# Side-chain edits in a minibinder against a chitooligosaccharide deacetylase

The target was a chitooligosaccharide deacetylase from Pseudomonadota, possibly one domain of the full enzyme.

Target sequence: MFDLTLSFDNGPDPDITPLVLDVLARRGIASTFFVIGEKLADPARRKLAERARGEGHWIGNHTYTHSVPLGRQADPDSADKEIARTQRVIGDLADARRWFRPFGGGGVLDDGLLKPSVVAHLCRENYSCVLWNAIPRDWEDPDGWVDRALAQCQAQDWSLVVLHDLPTGAMRHLDMFLDRALEAGARLHQEFPPACVPIRSGEIALPITSYVSTIEEGIQQ

Starting design, a 64-residue minibinder: MSFFSSSSSDDEKQERYVFKEFKKYKKKRRAKGSTPREGAKLILLYLKYAKSGGLDKFLEFLKK

Structure prediction before any mutation:
């Protein structure tokens, strides 16, 4: 028996997000969707986030552009441009805990995720920073990710799995993953494992230095 | 608290210890009315020392 929290990054997608929502609704599972602000600015995609919120899911912030990890950007205004801008687009869909997941290239937990000005912004503006501890690389292995996800989840007591509601083909296997996870003793939660939330409602709850770069901020090139 | 039992570096143990002391100090400062701006400055100071190998000096600061 193990605890399992799902999460979906990089949506809303007009084709795949509805399919994911349908699977979750049939199973009574509530999850979190970390949306890209640029995508959410589209009214048709926003309606999908509105549906997700209405069906009990949380809407989280996944940067505005999803282009460069924040810890690799020298621009001192990157928190405003990537985080605050997205939160304004999320608007009334926001959860009070202001869930934020940083963009990490290839799903790696490294010092490119954050930088000092971003950490200060998250704390000052009462965000909760959500990481992960299971990443089956569904975007690059759409037909093989289920076995990898199950192995990762069964190796620990409480998993926060990163999946993607994107048109990669991966989400056609979501129903099978959930069947196999439940058969293996998974208990579904919407809440995140505390070990994956180093900043909660503006308070640093866990050591974060391994996720924070030493990039010089404000240096003009 | 087990600062001496791991095969990982002493730096990891020091960071965990200093982080716990930092949280205690931050909580005490909030109880005395520190502002969000003051809290952010304290976080930036912690990160500066943590990334530069100066956690011992940061710990001395916290004990004031």
């Amino acid at each position: 028996m193990f605890d399992l929290t799902l999460s979906f990054d990089n949506g809303p997608d007009p084709d795949i997000t509805p399919l994911v929502l349908d699977v979750l609704a049939r199973r009574g599972i509530a999850s979190t969707f970390f949306v890209i602000g640029e995508k959410l600015a589209d009214p048709a995609r926003r309606k999908l986030a509105e549906r997700a919120r209405g069906e009990g899911h949380w809407i989280g912030n996944h940067t505005y552009t999803h282009s460069v990890p924040l810890g690799r950007q020298a621009d001192p205004d990157s928190a405003d441009k990537e985080i605050a801008r997205t939160q304004r687009v999320i608007g009334d869909l926001a959860d009070a805990r202001r869930w934020f997941r940083p963009f990490g290239g290839g799903g790696v937990l490294d010092d490119g995720l954050l930088k000092p000005s971003v950490v200060a912004h998250l704390c000052r503006e009462n965000y909760s920073c959500v990481l992960w501890n299971a990443i089956p690389r569904d975007w690059e292995d759409p037909d093989g990710w289920v076995d990898r996800a199950l192995a990762q989840c069964q190796a620990q007591d409480w998993s926060l799995v990163v999946l993607h509601d994107l048109p990669t083909g991966a989400m056609r296997h979501l129903d099978m993953f959930l069947d196999r996870a439940l058969e293996a003793g998974a208990r579904l939660h919407q809440e995140f494992p505390p070990a994956c939330v180093p900043i909660r409602s503006g308070e640093i709850a866990l050591p974060i230095t391994s996720y924070v770069s030493t990039i010089e901020e404000g240096i003009q090139q | 608290m087990s600062f001496f039992s791991s095969s990982s570096s002493d730096d990891e143990k020091q960071e965990r210890y200093v982080f716990k002391e930092f949280k205690k100090y931050k909580k005490k400062r909030r109880a005395k009315g520190s502002t969000p701006r003051e809290g952010a400055k304290l976080i930036l100071l912690y990160l500066k020392y943590a990334k530069s190998g100066g956690l011992d000096k940061f710990l001395e600061f916290l004990k004031k």

The site combined a helical stretch of the target, from Pro116 to Arg124, with loops that included Glu203 to Thr214. The binder's first helix lay against the loop residues, while its second spanned both regions. Below, residues numbered above 100 belong to the target and all others to the binder.

All structures and binding effects described here came from computational prediction, not from experiments. Each mutant carried one edit and was compared with the working design, the best found up to that point.

## L44A

L44A reduced predicted binding. Leu44, in the second helix, had packed against the target's Pro116 and Ala120, and with alanine the binder could not be placed reliably. A methyl group was probably too short to reach these small nonpolar residues.

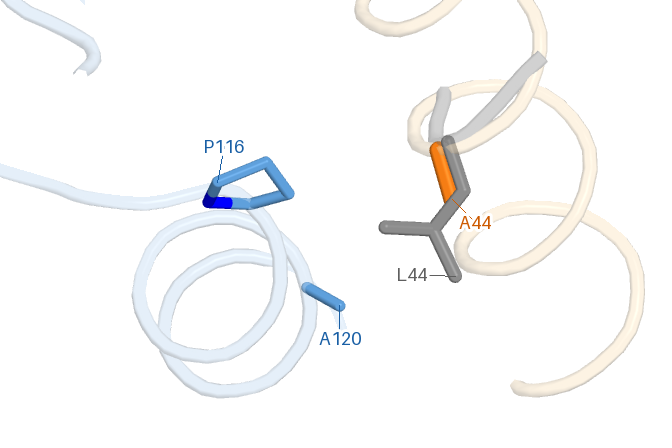
L44A beside target Pro116 and Ala120, with the old side chain gray, the new one orange and target residues blue, as in all close-ups. Throughout, dashed lines are the polar contacts of just the one model drawn; the description keeps to bonds found in a majority of the models.

## L47V

With L47V, the modelled interaction became much weaker. Leu47, one helical turn further on, had bridged the target's helix and loop by touching Pro116, Val119 and Ile208. The mutant had no dependable binding arrangement, which suggested that valine, one carbon smaller, underfilled this hydrophobic patch.

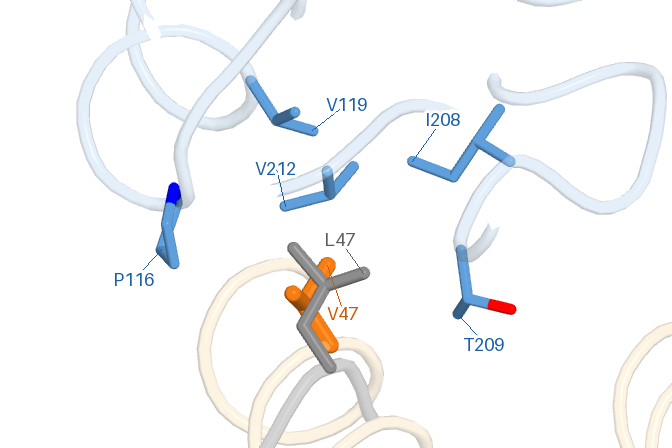
L47V with target Pro116, Val119, Ile208, Thr209 and Val212.

## L47F

The L47F mutant was less likely to bind, by the model. Phenylalanine kept leucine's partners and also reached Thr209 and Val212, while Ile43 gained contact with Ala120. Touching more of the target was therefore not enough, and the rigid ring may have fitted less comfortably than an aliphatic chain.

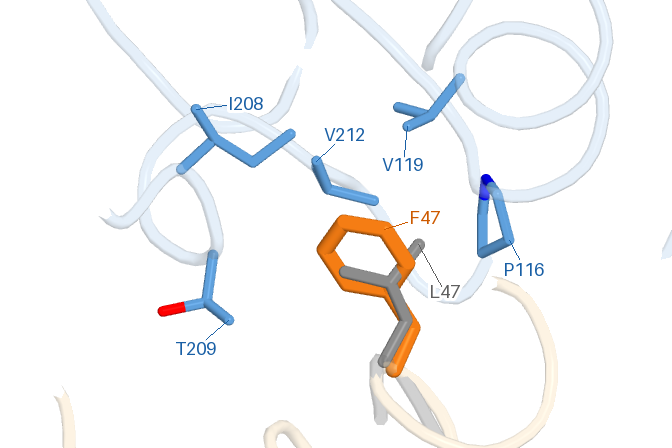
L47F with target Pro116, Val119, Ile208, Thr209 and Val212.

## L47I

L47I left predicted binding essentially unchanged. Of leucine's partners, isoleucine retained only Val119, although Arg30 now packed against Glu203 and Ala40 against Ala120. Taken together, the variants at this position suggested a preference for a leucine-sized side chain, with some latitude in branching. The working design kept Leu47.

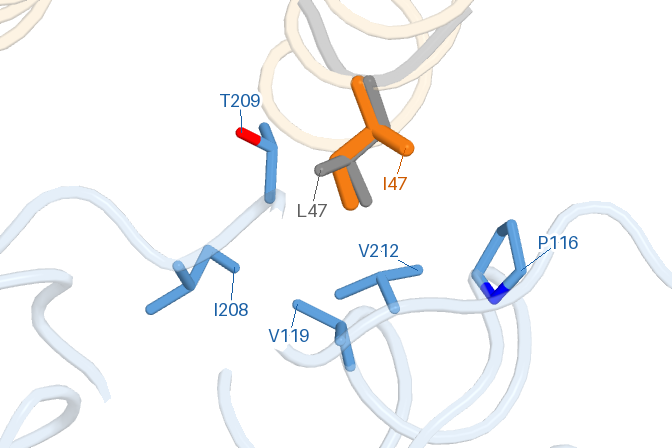
L47I with target Pro116, Val119, Ile208, Thr209 and Val212.

## F19K

Predicted binding fell sharply with F19K. Phe19, in the first helix, had rested on the target's Ile204, Ala205, Leu206 and Pro207, and the lysine mutant yielded no trustworthy complex. A flexible, charged chain was presumably a poor cover for this nonpolar stretch.

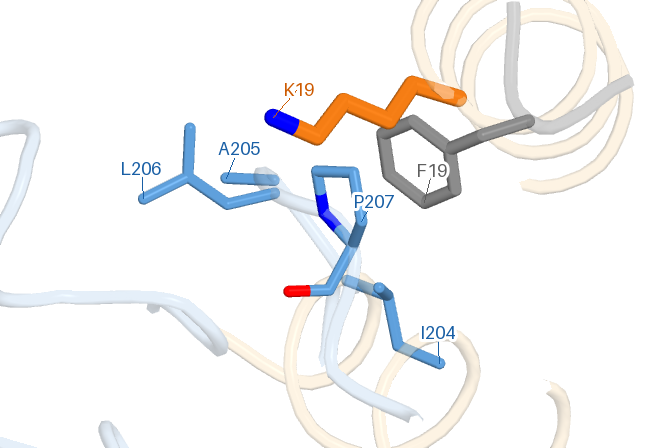
F19K, laid onto the earlier design's pose, with target Ile204, Ala205, Leu206 and Pro207.

## I43M

I43M weakened the modelled interaction. Ile43, in the second helix, had packed against Cys123 and Ile204. Methionine kept both and added Val119, and Ala40 settled against Ala120. These contacts did not explain the decline, though ordering a more flexible side chain may have carried a cost.

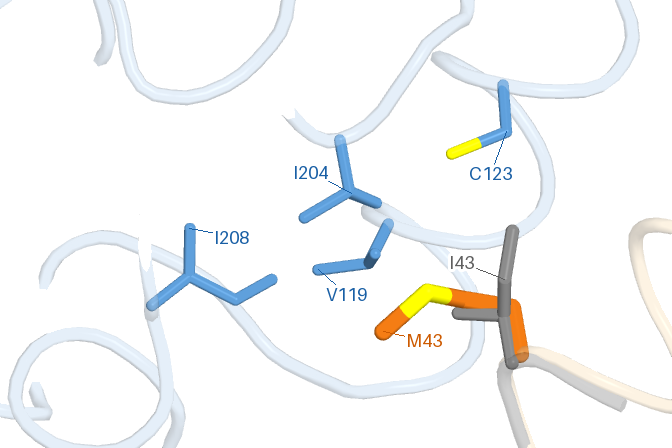
I43M with target Val119, Cys123, Ile204 and Ile208.

## K23W

By the model, K23W made the binder far less likely to bind. Lys23, in the first helix, had only grazed Ile204 and Ala205, yet with tryptophan the placement of the binder became uncertain. There may have been too little room for an indole ring beside the loop.

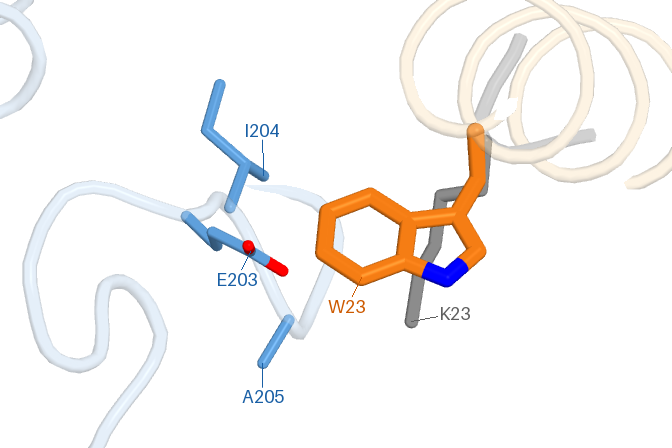
K23W with target Glu203, Ile204 and Ala205.

## Y46F

Y46F greatly reduced predicted binding. Tyr46, in the second helix, had leaned against Thr209, and the mutant produced no convincing complex. The edit removed only a hydroxyl group, which had formed no evident hydrogen bond to the target, so the contacts left this large effect unexplained.

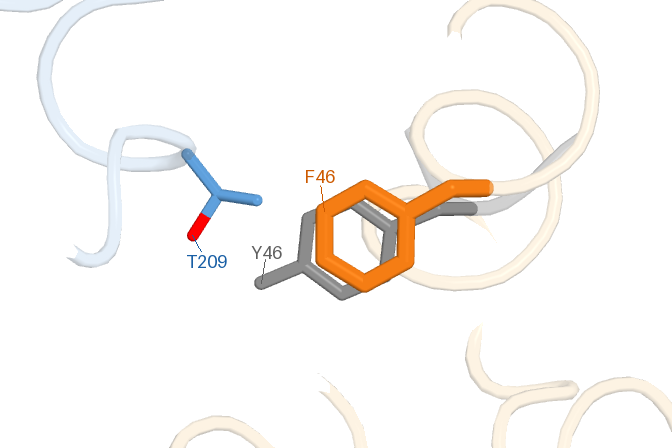
Y46F with target Thr209.

## E15N

The modelled interaction held about steady after E15N. Glu15, in the first helix, had packed against Thr209 and formed a hydrogen bond with it, whereas the shorter asparagine made no lasting contact. That bond apparently contributed little, perhaps because water could replace it. The edit was not retained.

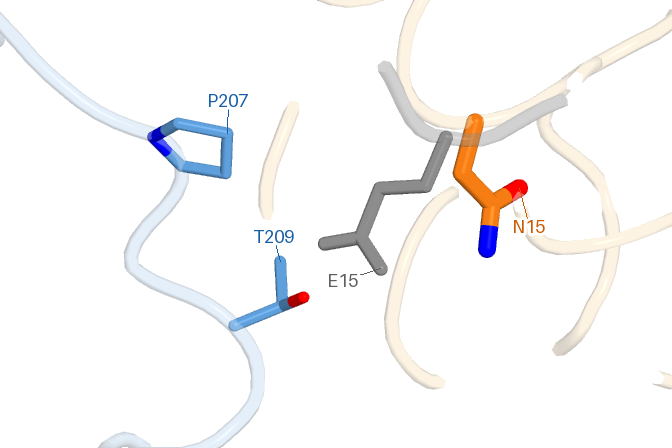
E15N with target Pro207 and Thr209.

## K63R

K63R made no appreciable difference to predicted binding. Neither lysine nor arginine engaged the target from this position in the third helix, and the positive charge was conserved. Lys63 stayed in the working design.

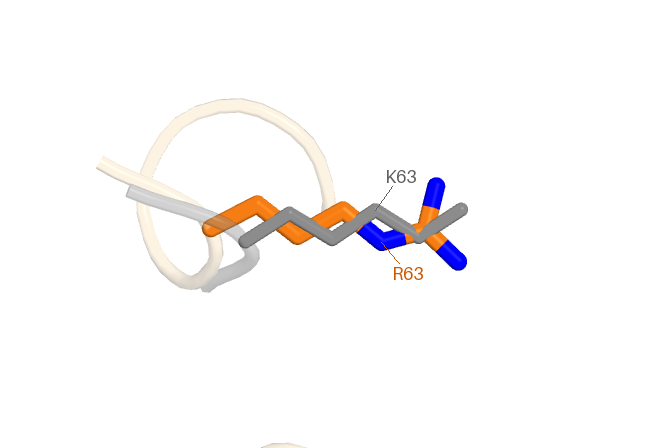
K63R, with no target residue close enough to be drawn.

## F19W

The F19W mutant had a weaker modelled interaction. Phenylalanine's packing along Ile204 to Pro207 gave way to a complex that could not be modelled with confidence. Since both lysine and tryptophan fell short, this surface seemed to call for a nonpolar side chain of about the size and shape of phenylalanine.

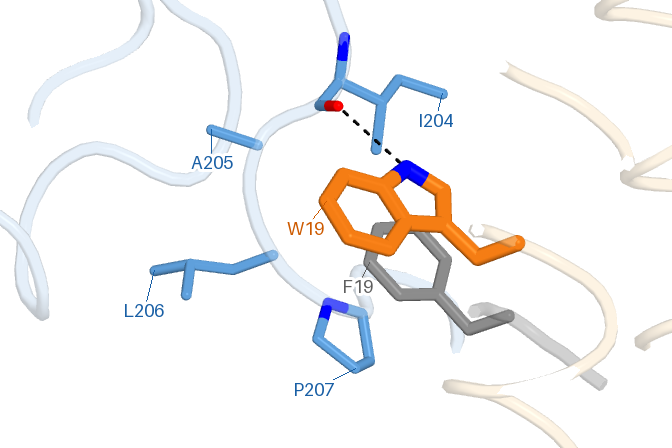
F19W with target Ile204, Ala205, Leu206 and Pro207.

## R37E

R37E improved predicted binding. Arg37, early in the second helix, had made no persistent contact, while glutamate just brushed the target's Arg124. Reversing the charge plausibly turned repulsion into attraction, which can act without close packing. This mutant became the working design.

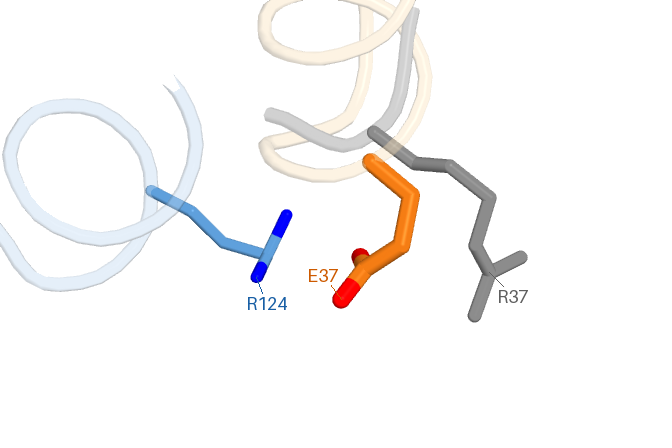
R37E with target Arg124.

## K51L

With K51L, the design was much less likely to bind, by the model. Lys51, in the second helix, had formed hydrogen bonds with the backbone of Thr209 and Val212 and packed against Thr214. Leucine's side chain cannot donate such bonds, and their loss probably explained why the mutant found no reliable position on the target.

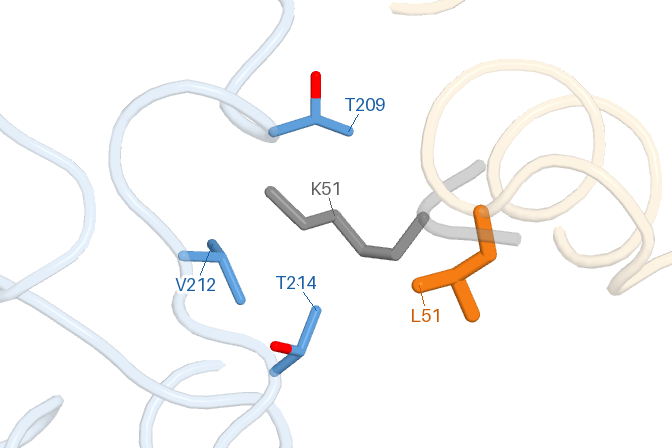
K51L, laid onto the earlier design's pose, with target Thr209, Val212 and Thr214.

## L44I

L44I strengthened the modelled interaction and was carried forward alongside R37E. Like leucine, isoleucine packed against Pro116 and Ala120. Elsewhere, Phe22 gained contact with Ile204 and Ile43 with Val119, while the salt bridge from Lys26 to Glu203 disappeared. The altered branching may have seated the helices a little differently, with better nonpolar packing outweighing the lost ion pair.

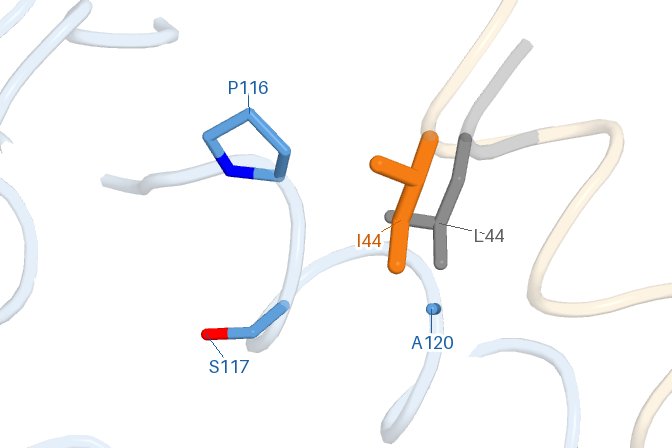
L44I with target Pro116, Ser117 and Ala120.

## I44Y

Predicted binding was reduced by I44Y. Tyrosine kept Pro116 but touched Ser117 in place of Ala120. Ala40 gained contact with Arg124, but Phe22 parted from Ile204, Pro36 from Arg124 and Leu47 from Val212. The bulky ring probably displaced the binder. As alanine had also fared poorly, a medium-sized aliphatic residue appeared to suit this position, and Ile44 remained.

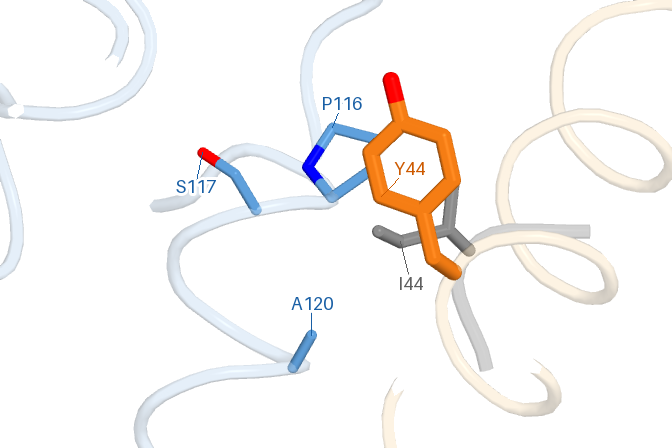
I44Y with target Pro116, Ser117 and Ala120.

## A40D

The A40D mutant was more likely to bind, by the model. Ala40, in the second helix, had made only glancing contact with Ala120 and Arg124. Aspartate packed against the former and formed a salt bridge with the latter. One turn from Glu37, it supplied another negative charge facing the same arginine, the likely source of the gain. The edit joined the working design.

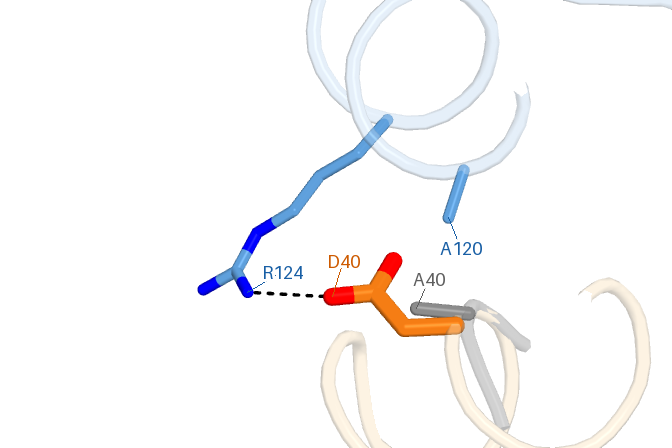
A40D with target Ala120 and Arg124.

## E12R

Predicted binding was about the same with E12R, which was set aside. Neither glutamate nor arginine held a contact with the target from this position in the first helix. The comparison with R37E suggested that reversing a charge mattered only where a partner lay nearby.

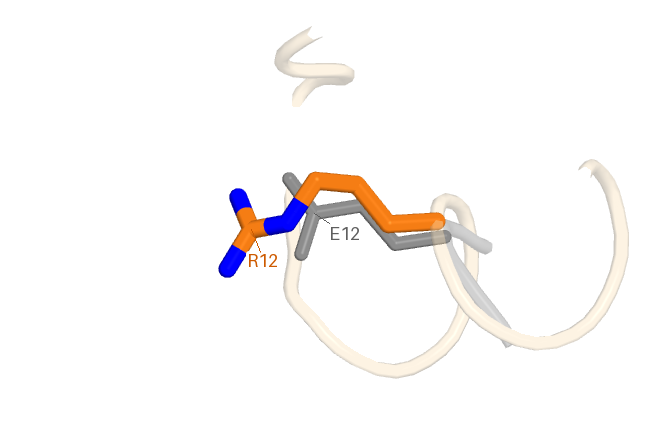
E12R, with no target residue close enough to be drawn.

## K48I

K48I had little effect on the modelled interaction. Lys48, in the second helix, had only skimmed Pro116, and isoleucine instead packed against Gln220. A nonpolar contact with a polar residue outside the main site presumably offered little, and Lys48 was kept.

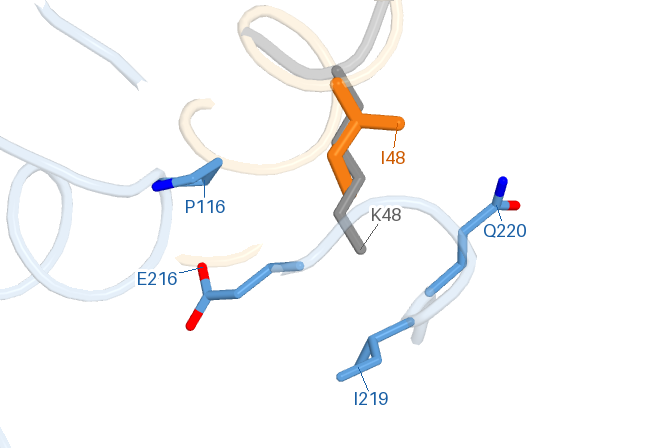
K48I with target Pro116, Glu216, Ile219 and Gln220.

## The design with R37E, A40D and L44I

The best design combined R37E, A40D and L44I, all in the second helix. Its predicted binding was greatly improved over that of the starting design, and its interface was modelled with confidence. Both Glu37 and Asp40 formed salt bridges with Arg124, and Lys23 made a hydrogen bond to the backbone of Ile204.

Final sequence: MSFFSSSSSDDEKQERYVFKEFKKYKKKRRAKGSTPEEGDKLIILYLKYAKSGGLDKFLEFLKK

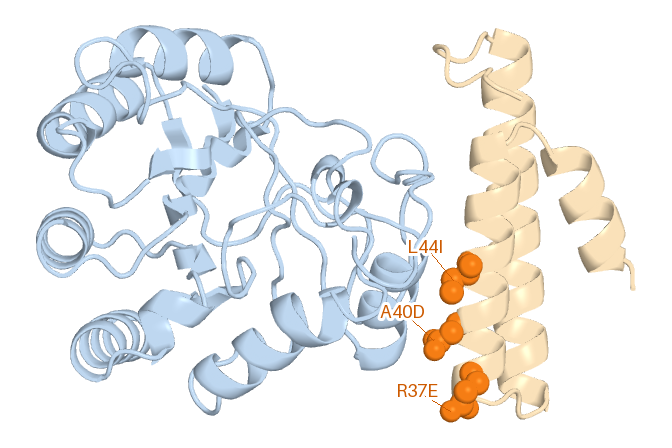
The whole final complex, with the target pale blue, the binder pale orange and side chains that differ from the start as orange spheres.

## What the target asked of a binder

The predictions favored a closely fitted nonpolar center. Phenylalanine at binder position 19 covered the target's Ile204 to Pro207. Medium-sized aliphatic residues met Pro116, Val119, Ala120, Cys123 and Ile208, with isoleucine preferred at 43 and 44, and leucine or isoleucine at 47.

Around this center, the model favored acidic residues at 37 and 40 facing Arg124, lysine at 51 to bond with the loop backbone, and tyrosine at 46 beside Thr209. Arg30 paired with Glu203 but was never varied, while positions 12, 15, 48 and 63 tolerated the edits tried.

The predictions argued against smaller side chains or aromatic rings at 44 and 47, methionine at 43, lysine at 19, tryptophan at 19 or 23, and a positive charge at 37. They also disfavored removing the hydroxyl at 46 or the hydrogen-bond donor at 51.